Antibody substitutions against a Thermodesulfovibrio heavy metal sensor histidine kinase

The binder, an antibody Fv, covers a cysteine-rich surface of the heavy metal sensor signal transduction histidine kinase from Thermodesulfovibrio, where helices, strands and loops present both nonpolar and charged residues.

Target sequence: MKKLIIKWQRLVQNNTTCPRCADTGLEIEKAYIKLKESLKHFNIEVLLEKHELTETEFNKNPLISNLILINDKPLEAWISAETGQSKCCSVCGDEECRTIQFRGNIYEAIPENLIIKASLIAASELIPIDKKSSILTIKNFK

Starting design: VH: EVQLQQSGAELVKPGASVKLSCTASGFTSTSYTDHWVKQRPEQGLEWIGRIKPSNGKTKYDPKFQGKATITADTSSNSAYLQLSSLTSEDTAVYYCSRANFLSYRLYWGQGTLVTVSA VL: DIQMTQSPSSLSASLGGKVTITCKASQDVGKYLAWYQHKPGKGPRLLIHYANRLAPGIPSRFSGSGSGRDYSFSISNLEPEDIATYYCLQEMELLTFGGGTKLEIK

Structure prediction before any mutation:
């Protein structure tokens, strides 16, 4: 059985995460439930892994927080989006937090539909293509 | 238990300067921001500015540019507020506050009264 | 600069009652808005952050709501310990307190 591993990493301190991460957490749970139910029909097991970053890891690169990886590849790469940043609070010293920029929109929390889109693109790579499939593809274009 | 202990009350003359201190105990994070807040008698709270001790960067409300200087000493776990060219408008209670980088937990000092009197 | 307009400047209410305080920002603050309680002789106390999230140890009779420029804060089941001045604080661009609301309980 092929595996689609969705890994979400974010900074956690005292069992709390930032508001953007908390919102992403809700979205990824919704996406996970739908993906798990749908992709079982293609013999693909969907796994959700939540990784808590330490303060040391975050201080080295704050943009690794609120990052979704699908089979070790960033969500942005799957959908040809850009990683950006925006100011997430002044009281914490002008930290800038991860954003996703996709088709003219900026997302501070990662919405369910982008998670599903990226995951389905990744899942398509897990479906094998044999010689018969290649032959049929050529015929359909003519 | 995290505690912020502020220096004692100050009685100072117009035109002088004063330096207030705020020392944290029981705090173990290395990524935090120290803030200073002013409250004049019978007035509301005013944010003065902040420092991020890990990189020394400061920001100030424009009203306090040139009036206030915020510094920190990570070895003593302390932050400082220097007020220059004191006038009667500087008579206030000054609070320090410390926030972790998630802005989720804030710790506050007890306040330091500064009285500017001719 | 973001200005914060807090209303009303003072309130009087009965024990067990409910009060609502509003803050309006001069521009969108993206839910980066906190509510503080301040009593004489003590440092301010964080009640609500990110518009509607309770700070640790704060009872659920405190609540916040709002987005964009318009924010509300409510206290239900008023208790004598709630006598204080309440402030909103925008955290989007620098920090700006609202003018405060003094709450009295009769």
């Amino acid at each position: 059985m092929k595996k689609l591993i969705i890994k979400w990493q974010r900074l956690v301190q005292n069992n709390t995460t930032c508001p953007r991460c908390a919102d992403t957490g809700l979205e990824i749970e919704k996406a996970y439930i739908k993906l798990k139910e749908s992709l079982k029909h293609f013999n693909i097991e969907v796994l959700l892994e939540k990784h808590e970053l330490t303060e040391t890891e975050f201080n080295k690169n704050p943009l690794i927080s609120n990052l979704i990886l699908i089979n070790d590849k960033p969500l942005e790469a799957w959908i040809s989006a850009e990683t950006g940043q925006s100011k997430c609070c002044s009281v914490c010293g002008d930290e800038e937090c991860r954003t996703i920029q996709f088709r003219g929109n900026i997302y501070e929390a990662i919405p369910e539909n982008l998670i599903i889109k990226a995951s389905l693109i990744a899942a398509s790579e897990l479906i094998p293509i044999d010689k018969k499939s290649s032959i049929l593809t050529i015929k359909n274009f003519k | 238990e995290v505690q912020l202990q502020q220096s004692g009350a100050e009685l100072v003359k117009p035109g002088a300067s004063v330096k207030l201190s705020c020392t944290a105990s029981g705090f173990t994070s290395t990524s935090y921001t120290d803030h200073w807040v002013k409250q004049r008698p019978e007035q509301g709270l005013e944010w003065i500015g902040r420092i991020k001790p890990s990189n020394g960067k400061t920001k100030y409300d424009p009203k306090f540019q040139g009036k206030a200087t915020i510094t920190a000493d990570t070895s003593s776990n302390s932050a400082y507020l220097q007020l220059s060219s004191l006038t009667s408008e500087d008579t206030a209670v000054y609070y320090c506050s410390r926030a972790n980088f998630l802005s989720y937990r804030l710790y506050w000092g007890q306040g330091t009264l500064v009285t500017v009197s001719a | 600069d973001i200005q914060m307009t807090q209303s009303p400047s003072s309130l009087s209410a009965s024990l067990g009652g409910k009060v609502t305080i509003t803050c309006k920002a001069s521009q969108d603050v993206g839910k980066y808005l906190a509510w503080y309680q301040h009593k004489p002789g003590k440092g301010p106390r964080l009640l609500i952050h990110y518009a509607n999230r309770l700070a640790p140890g704060i009872p659920s009779r405190f609540s916040g709501s709002g987005s964009g420029r318009d924010y509300s804060f409510s206290i239900s089941n008023l208790e004598p310990e709630d006598i204080a001045t309440y402030y909103c604080l925008q955290e989007m661009e620098l920090l700006t307190f609202g003018g405060g609301t003094k709450l009295e309980i009769k």

All structures and binding effects here are computed predictions, not measurements. Numbering runs sequentially along each chain. Binder residues are labelled heavy-chain or light-chain, and the partners they touch belong to the target.

1. Q: Heavy-chain His35 packs against target Val91 and hydrogen-bonds to its backbone; light-chain Tyr50 rests on Pro19. Does heavy-chain p.His35Ile/light-chain p.Tyr50Leu cost any binding? A: Yes, predicted binding falls, so the starting design stays. Isoleucine keeps the packing without the hydrogen bond, and leucine only grazes Pro19. Either loss could be responsible.

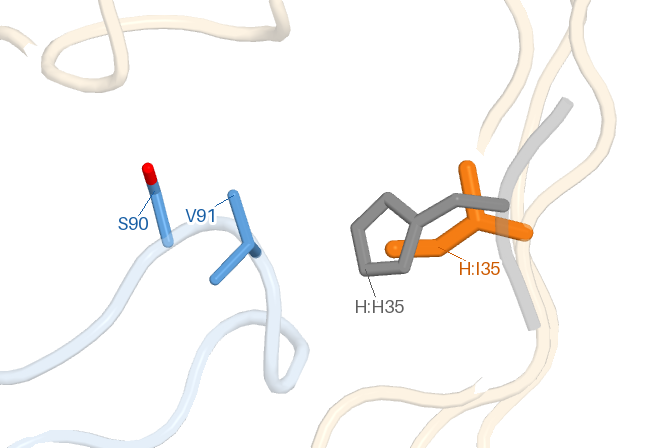
Heavy-chain p.His35Ile near target Ser90 and Val91, with the old side chain gray, the new orange and target residues blue. In every panel, a dashed line is a polar contact in that particular model; the text goes by what most predictions agree on, which may be fewer bonds.

2. Q: Heavy-chain Ser31 touches target Glu55, heavy-chain Leu102 meets Leu11, Gln13 and Cys18, heavy-chain Tyr104 lacks steady contact, and light-chain Met92 hydrogen-bonds to Ser90. Is heavy-chain p.Ser31Thr/p.Leu102Gly/p.Tyr104Lys/light-chain p.Met92Phe an upgrade? A: No, it is a predicted sideways move and is not kept. Threonine adds Asn59, glycine bonds to Cys18's backbone, lysine packs around Pro19 and Cys88, and phenylalanine meets Lys87. These gains may merely offset the lost leucine packing.

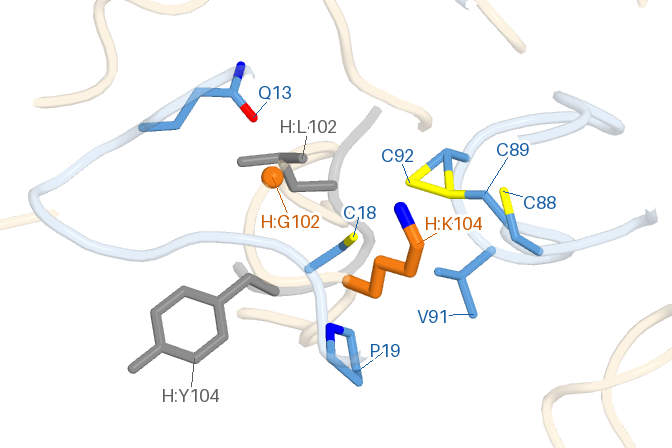
Heavy-chain p.Tyr104Lys/p.Leu102Gly near target Cys18, Pro19 and Cys88.

3. Q: Heavy-chain Lys59 salt-bridges target Asp94 close to like-charged Lys87; light-chain Tyr50 covers Pro19. Is heavy-chain p.Lys59Leu/light-chain p.Tyr50Phe an improvement or a regression? A: A predicted regression. Phenylalanine still covers Pro19, but leucine finds no partner, suggesting that the salt bridge outweighs the nearby repulsion.

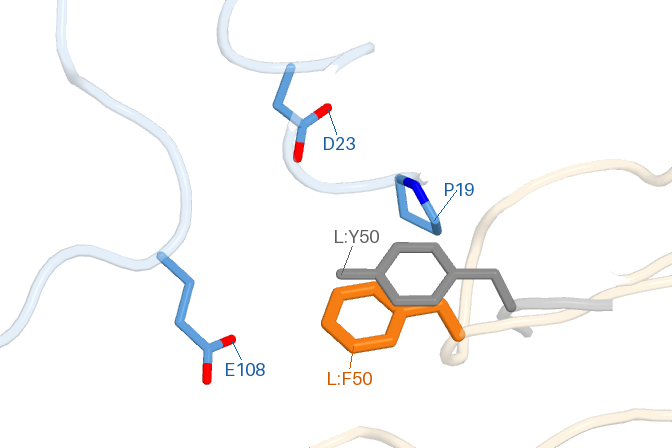
Light-chain p.Tyr50Phe near target Pro19 and Asp23.

4. Q: Heavy-chain Ser31 touches target Glu55, heavy-chain Arg50 salt-bridges Asp94, heavy-chain Leu102 meets Leu11, Gln13 and Cys18, and heavy-chain Arg105 has no steady partner. What happens to binding with heavy-chain p.Ser31Gly/p.Arg50Lys/p.Leu102Tyr/p.Arg105Ile? A: It is predicted to stay put, and the starting design remains. Glycine retains Glu55, lysine Asp94, and tyrosine Leu11 and Cys18, while isoleucine stays unengaged. Preserved interactions probably explain the tie.

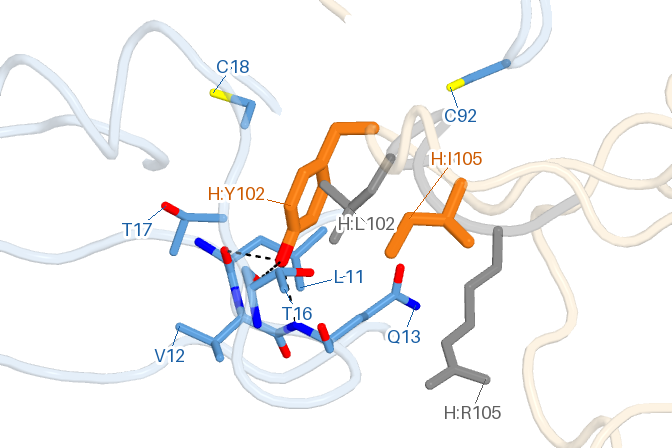
Heavy-chain p.Leu102Tyr/p.Arg105Ile near target Leu11 and Cys18.

5. Q: Heavy-chain Ala99 touches target Val91; light-chain Arg53 lies against Pro19 and salt-bridges Asp23. How does heavy-chain p.Ala99Val/light-chain p.Arg53Asp change affinity? A: Predicted affinity drops sharply. No reliable bound structure emerges, so reasons are tentative: the new aspartate may repel Asp23, and the bulkier valine may crowd Val91.

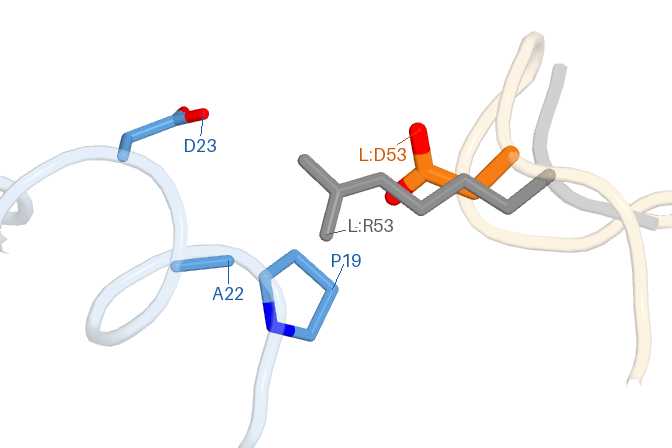
Light-chain p.Arg53Asp with target Pro19, Ala22 and Asp23.

6. Q: Heavy-chain Ser31 contacts target Glu55; heavy-chain Leu102 contacts Leu11, Gln13 and Cys18. True or false: heavy-chain p.Ser31Ala/p.Leu102Gly weakens binding. A: False; modelled binding barely shifts, and neither substitution is kept. Alanine holds Glu55 and adds a backbone bond to Gln13, while glycine bonds to Cys18's backbone, perhaps compensating for lost packing.

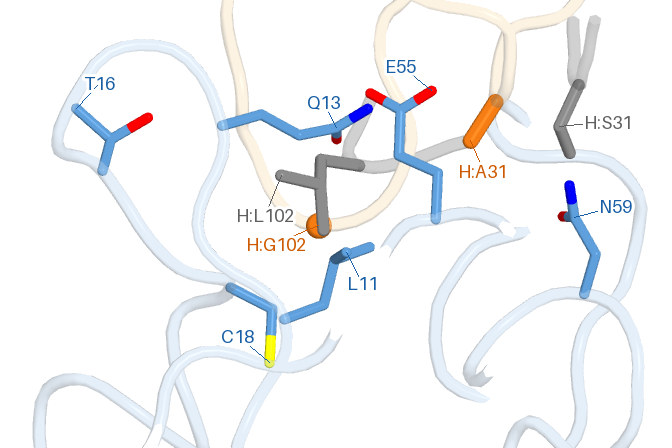
Heavy-chain p.Leu102Gly/p.Ser31Ala near target Gln13, Cys18 and Glu55.

7. Q: Heavy-chain Tyr104 has no steady partner; light-chain Glu93 salt-bridges target Lys87. Does heavy-chain p.Tyr104Arg/light-chain p.Glu93Arg cost any binding? A: Yes, a loss is predicted. Heavy-chain Arg104 reaches Cys88 and Cys89, but light-chain Arg93 disengages and light-chain Glu91 loses its backbone bond to Ser90. Reversing the charge beside Lys87 plausibly outweighs the gains.

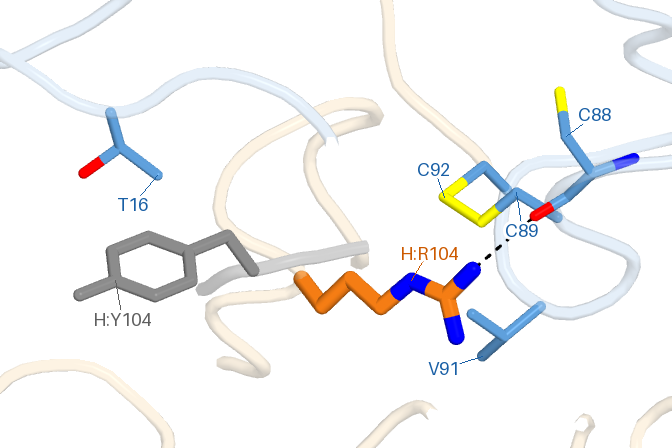
Heavy-chain p.Tyr104Arg near target Cys88 and Cys89.

8. Q: Heavy-chain Ser31 touches target Glu55, heavy-chain Leu102 meets Leu11, Gln13 and Cys18, and heavy-chain Ser103 and Arg105 lack steady contacts. Is heavy-chain p.Ser31His/p.Leu102Pro/p.Ser103Ile/p.Arg105Ile an upgrade? A: Yes, a predicted upgrade, and it becomes the best design so far. Histidine meets Phe58, and proline Thr17 and Cys18. Heavy-chain Ile103 covers Pro19, Cys89 and Cys92, and heavy-chain Ile105 reaches Val91. Added nonpolar packing probably helps, but context seems to matter: heavy-chain Ile105 has no steady contact in variant 4.

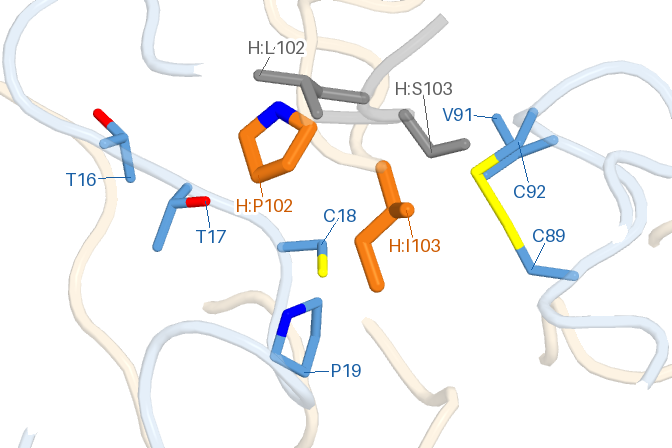
Heavy-chain p.Leu102Pro/p.Ser103Ile near target Cys18, Pro19 and Cys89.

9. Q: Heavy-chain Pro102 touches target Thr17 and Cys18, heavy-chain Ile105 meets Val91, light-chain Tyr32 holds Cys88 and Cys89, and light-chain Tyr50 covers Pro19. Is heavy-chain p.Pro102Trp/p.Ile105Arg/light-chain p.Tyr32Ser/p.Tyr50Trp an improvement or a regression? A: A large predicted regression. Heavy-chain Trp102 reaches Leu11, Phe58 and Cys97, and light-chain Trp50 keeps Pro19, but arginine trades Val91 for Thr16 and serine disengages. Heavy-chain Ile103 also leaves Pro19 and Cys92, suggesting disrupted loop packing.

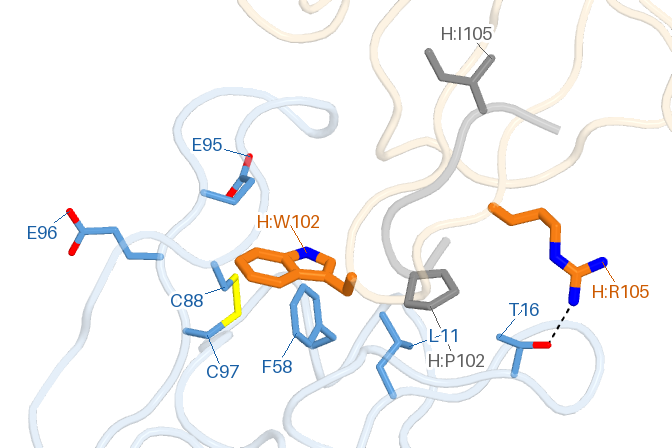
Heavy-chain p.Pro102Trp/p.Ile105Arg near target Leu11, Thr16 and Phe58.

10. Q: Heavy-chain Ser29 hydrogen-bonds to target Gln13 and Glu55; heavy-chain Tyr104 now touches Thr16. What happens to binding with heavy-chain p.Ser29Tyr/p.Tyr104Gly? A: Predicted binding goes up, and both substitutions carry forward. The new tyrosine lies against Gln13 and Glu55 and bonds to Asn14's backbone, while glycine skims Val91 and Cys92. The ring's broader contact, a less crowded loop, or both may help.

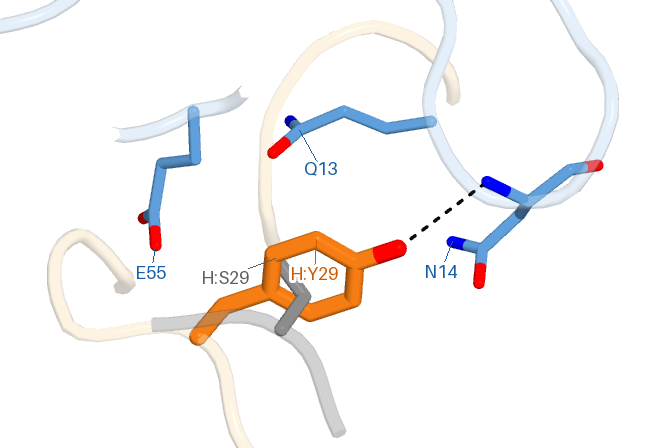
Heavy-chain p.Ser29Tyr near target Gln13, Asn14 and Glu55.

11. Q: Heavy-chain Tyr32 grazes target Cys92, heavy-chain Thr33 bonds to Val91's backbone, heavy-chain Arg50 salt-bridges Asp94, and light-chain Pro56 skims Asn14 and Thr16. How does heavy-chain p.Tyr32Phe/p.Thr33Asp/p.Arg50Pro/light-chain p.Pro56Val change affinity? A: Computed affinity falls far below the best design so far, with no dependable structure to inspect. Removing positive charge and adding negative charge near Asp94 may hurt, and proline could distort the backbone.

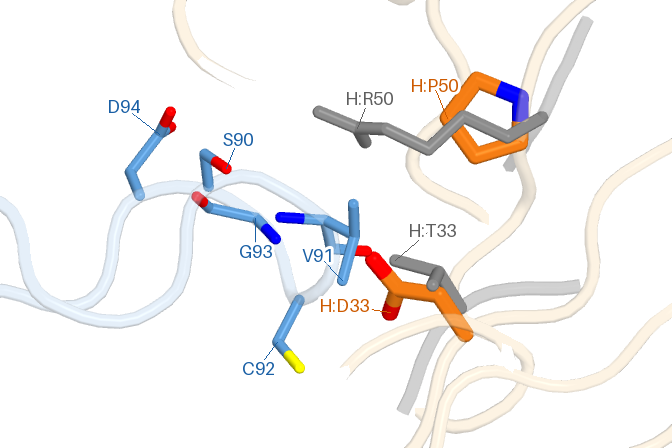
Heavy-chain p.Thr33Asp/p.Arg50Pro with target Val91, Cys92 and Asp94.

12. Q: Heavy-chain Tyr29 touches target Gln13, Asn14 and Glu55; heavy-chain Phe101 nestles among Leu11, Phe58, Glu95 and the cysteines. True or false: heavy-chain p.Tyr29Ser/p.Phe101Lys weakens binding. A: True; it is predicted to be much weaker. Serine scarcely reaches Glu55, and lysine salt-bridges Glu95 but abandons Leu11 and most of the cysteines. A charge pair seems a poor replacement for aromatic packing.

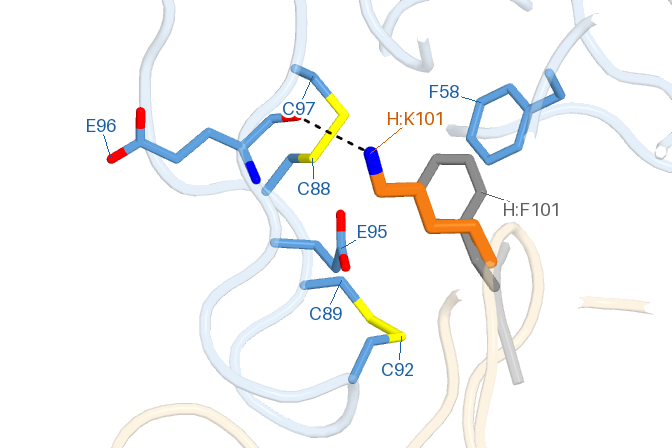
Heavy-chain p.Phe101Lys near target Phe58, Glu95 and Cys97.

13. Q: Heavy-chain His31 hydrogen-bonds to target Glu55 and Asn59; heavy-chain Leu106 brushes Asn14. Does heavy-chain p.His31Ala/p.Leu106His cost any binding? A: Yes, modelled binding declines. Alanine keeps the backbone bond to Glu55 but loses Asn59, and the new histidine has no steady partner. Losing Asn59 may matter here, although alanine is tolerated in variant 6 and either substitution could be responsible.

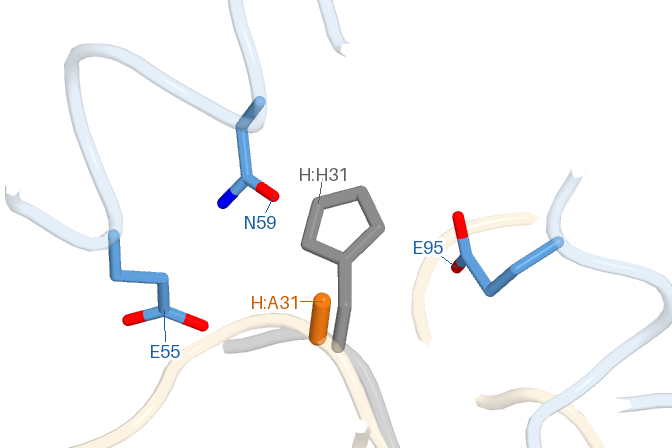
Heavy-chain p.His31Ala near target Glu55 and Asn59.

14. Q: Heavy-chain Thr30 and His35 hydrogen-bond to target Glu55 and Val91 respectively, heavy-chain Phe101 sits among Leu11, Phe58 and the cysteines, and light-chain Met92 bonds to Ser90. Is heavy-chain p.Thr30Arg/p.His35Val/p.Phe101Thr/light-chain p.Met92Thr an upgrade? A: No, a steep predicted downgrade. Arginine keeps only backbone bonding to Glu55, heavy-chain Thr101 touches just Glu95, and the other replacements lose their hydrogen bonds. Lost aromatic packing probably contributes.

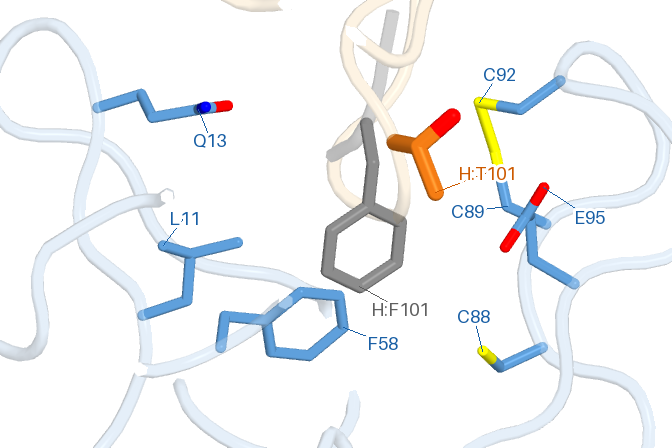
Heavy-chain p.Phe101Thr near target Leu11, Phe58 and Glu95.

15. Q: Heavy-chain Tyr32 grazes target Cys92, heavy-chain His35 and Tyr107 hydrogen-bond to Val91 and Asn14 respectively, and light-chain Tyr32 touches Cys88. Is heavy-chain p.Tyr32Trp/p.His35Asp/p.Tyr107Val/light-chain p.Tyr32Phe an improvement or a regression? A: A large predicted regression. Tryptophan reaches Leu11, Gln13, Glu55 and Val91, and phenylalanine spans Lys87 to Ser90, but aspartate and valine disengage. The binder shifts, so the new packing may come at the expense of established hydrogen bonds.

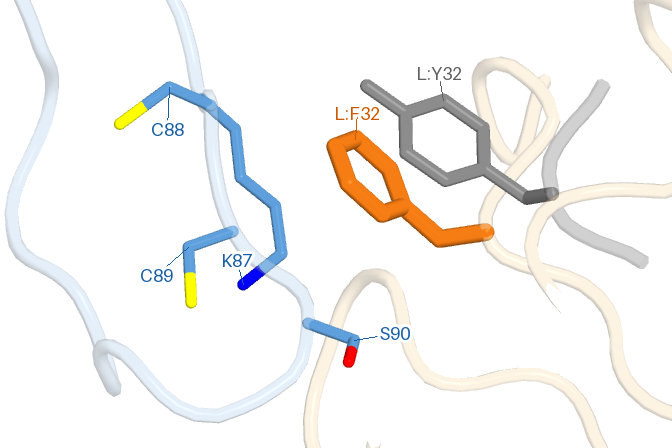
Light-chain p.Tyr32Phe near target Lys87 through Ser90.

16. Q: Heavy-chain Tyr29 touches target Gln13, Asn14 and Glu55, heavy-chain Tyr32 grazes Cys92, heavy-chain Phe101 sits among the cysteines, and light-chain Tyr50 covers Pro19. What happens to binding with heavy-chain p.Tyr29Arg/p.Tyr32Met/p.Phe101Gly/light-chain p.Tyr50Trp? A: It is expected to fall sharply. The binder moves, with methionine meeting Asn59, Cys92 and Glu95 and tryptophan spanning Thr16 to Pro19. Arginine and glycine hardly touch the target, suggesting that these gains cannot replace the missing rings.

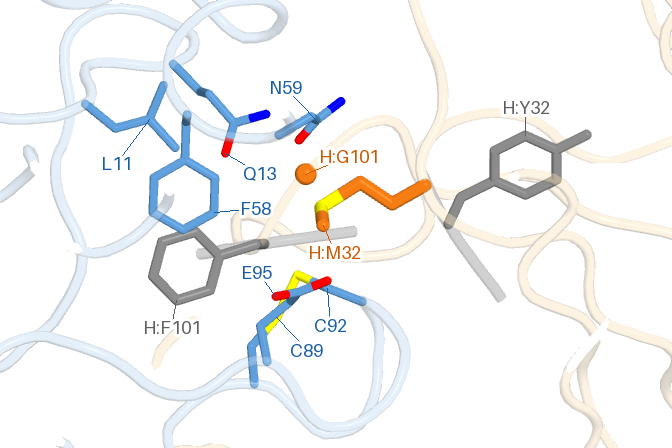
Heavy-chain p.Phe101Gly/p.Tyr32Met near target Phe58, Asn59 and Cys92.

The overall best is variant 10, carrying heavy-chain p.Ser29Tyr/p.Ser31His/p.Leu102Pro/p.Ser103Ile/p.Tyr104Gly/p.Arg105Ile. It is predicted to bind far better than the start, with moderate confidence in its modelled interface.

Final design: VH: EVQLQQSGAELVKPGASVKLSCTASGFTYTHYTDHWVKQRPEQGLEWIGRIKPSNGKTKYDPKFQGKATITADTSSNSAYLQLSSLTSEDTAVYYCSRANFPIGILYWGQGTLVTVSA VL: DIQMTQSPSSLSASLGGKVTITCKASQDVGKYLAWYQHKPGKGPRLLIHYANRLAPGIPSRFSGSGSGRDYSFSISNLEPEDIATYYCLQEMELLTFGGGTKLEIK

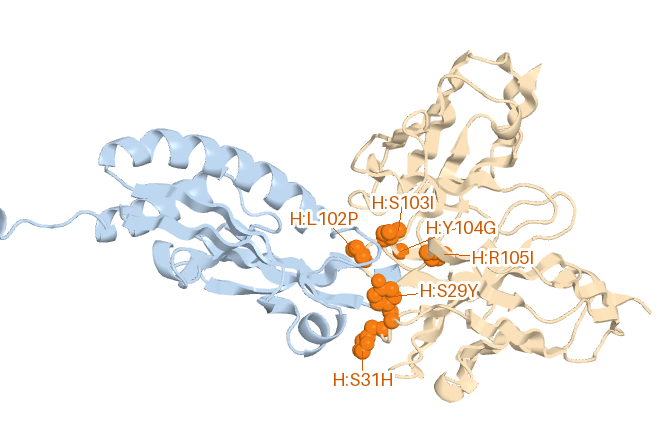
The final complex, with the target pale blue, the binder pale orange and changed side chains as orange spheres.

Against this target, the predictions favor phenylalanine at heavy-chain 101, among target Leu11, Phe58 and the cysteines, followed by a loop of proline, isoleucine, glycine and isoleucine spanning target Thr16 and Val91. They also favor tyrosine and histidine at heavy-chain 29 and 31, near target Glu55, and hydrogen-bonding side chains at heavy-chain 33 and 35 for target Val91's backbone. Light-chain tyrosines 32 and 50 cover target Cys88 and Pro19. The preferred charges are complementary: positive at heavy-chain 50 and 59 for target Asp94, and at light-chain 53 for target Asp23.

The predictions disfavor small or charged residues at heavy-chain 101, replacing heavy-chain His35, breaking salt bridges, and adding bulk while giving up existing contacts. Because every variant combines substitutions, each preference remains an inference.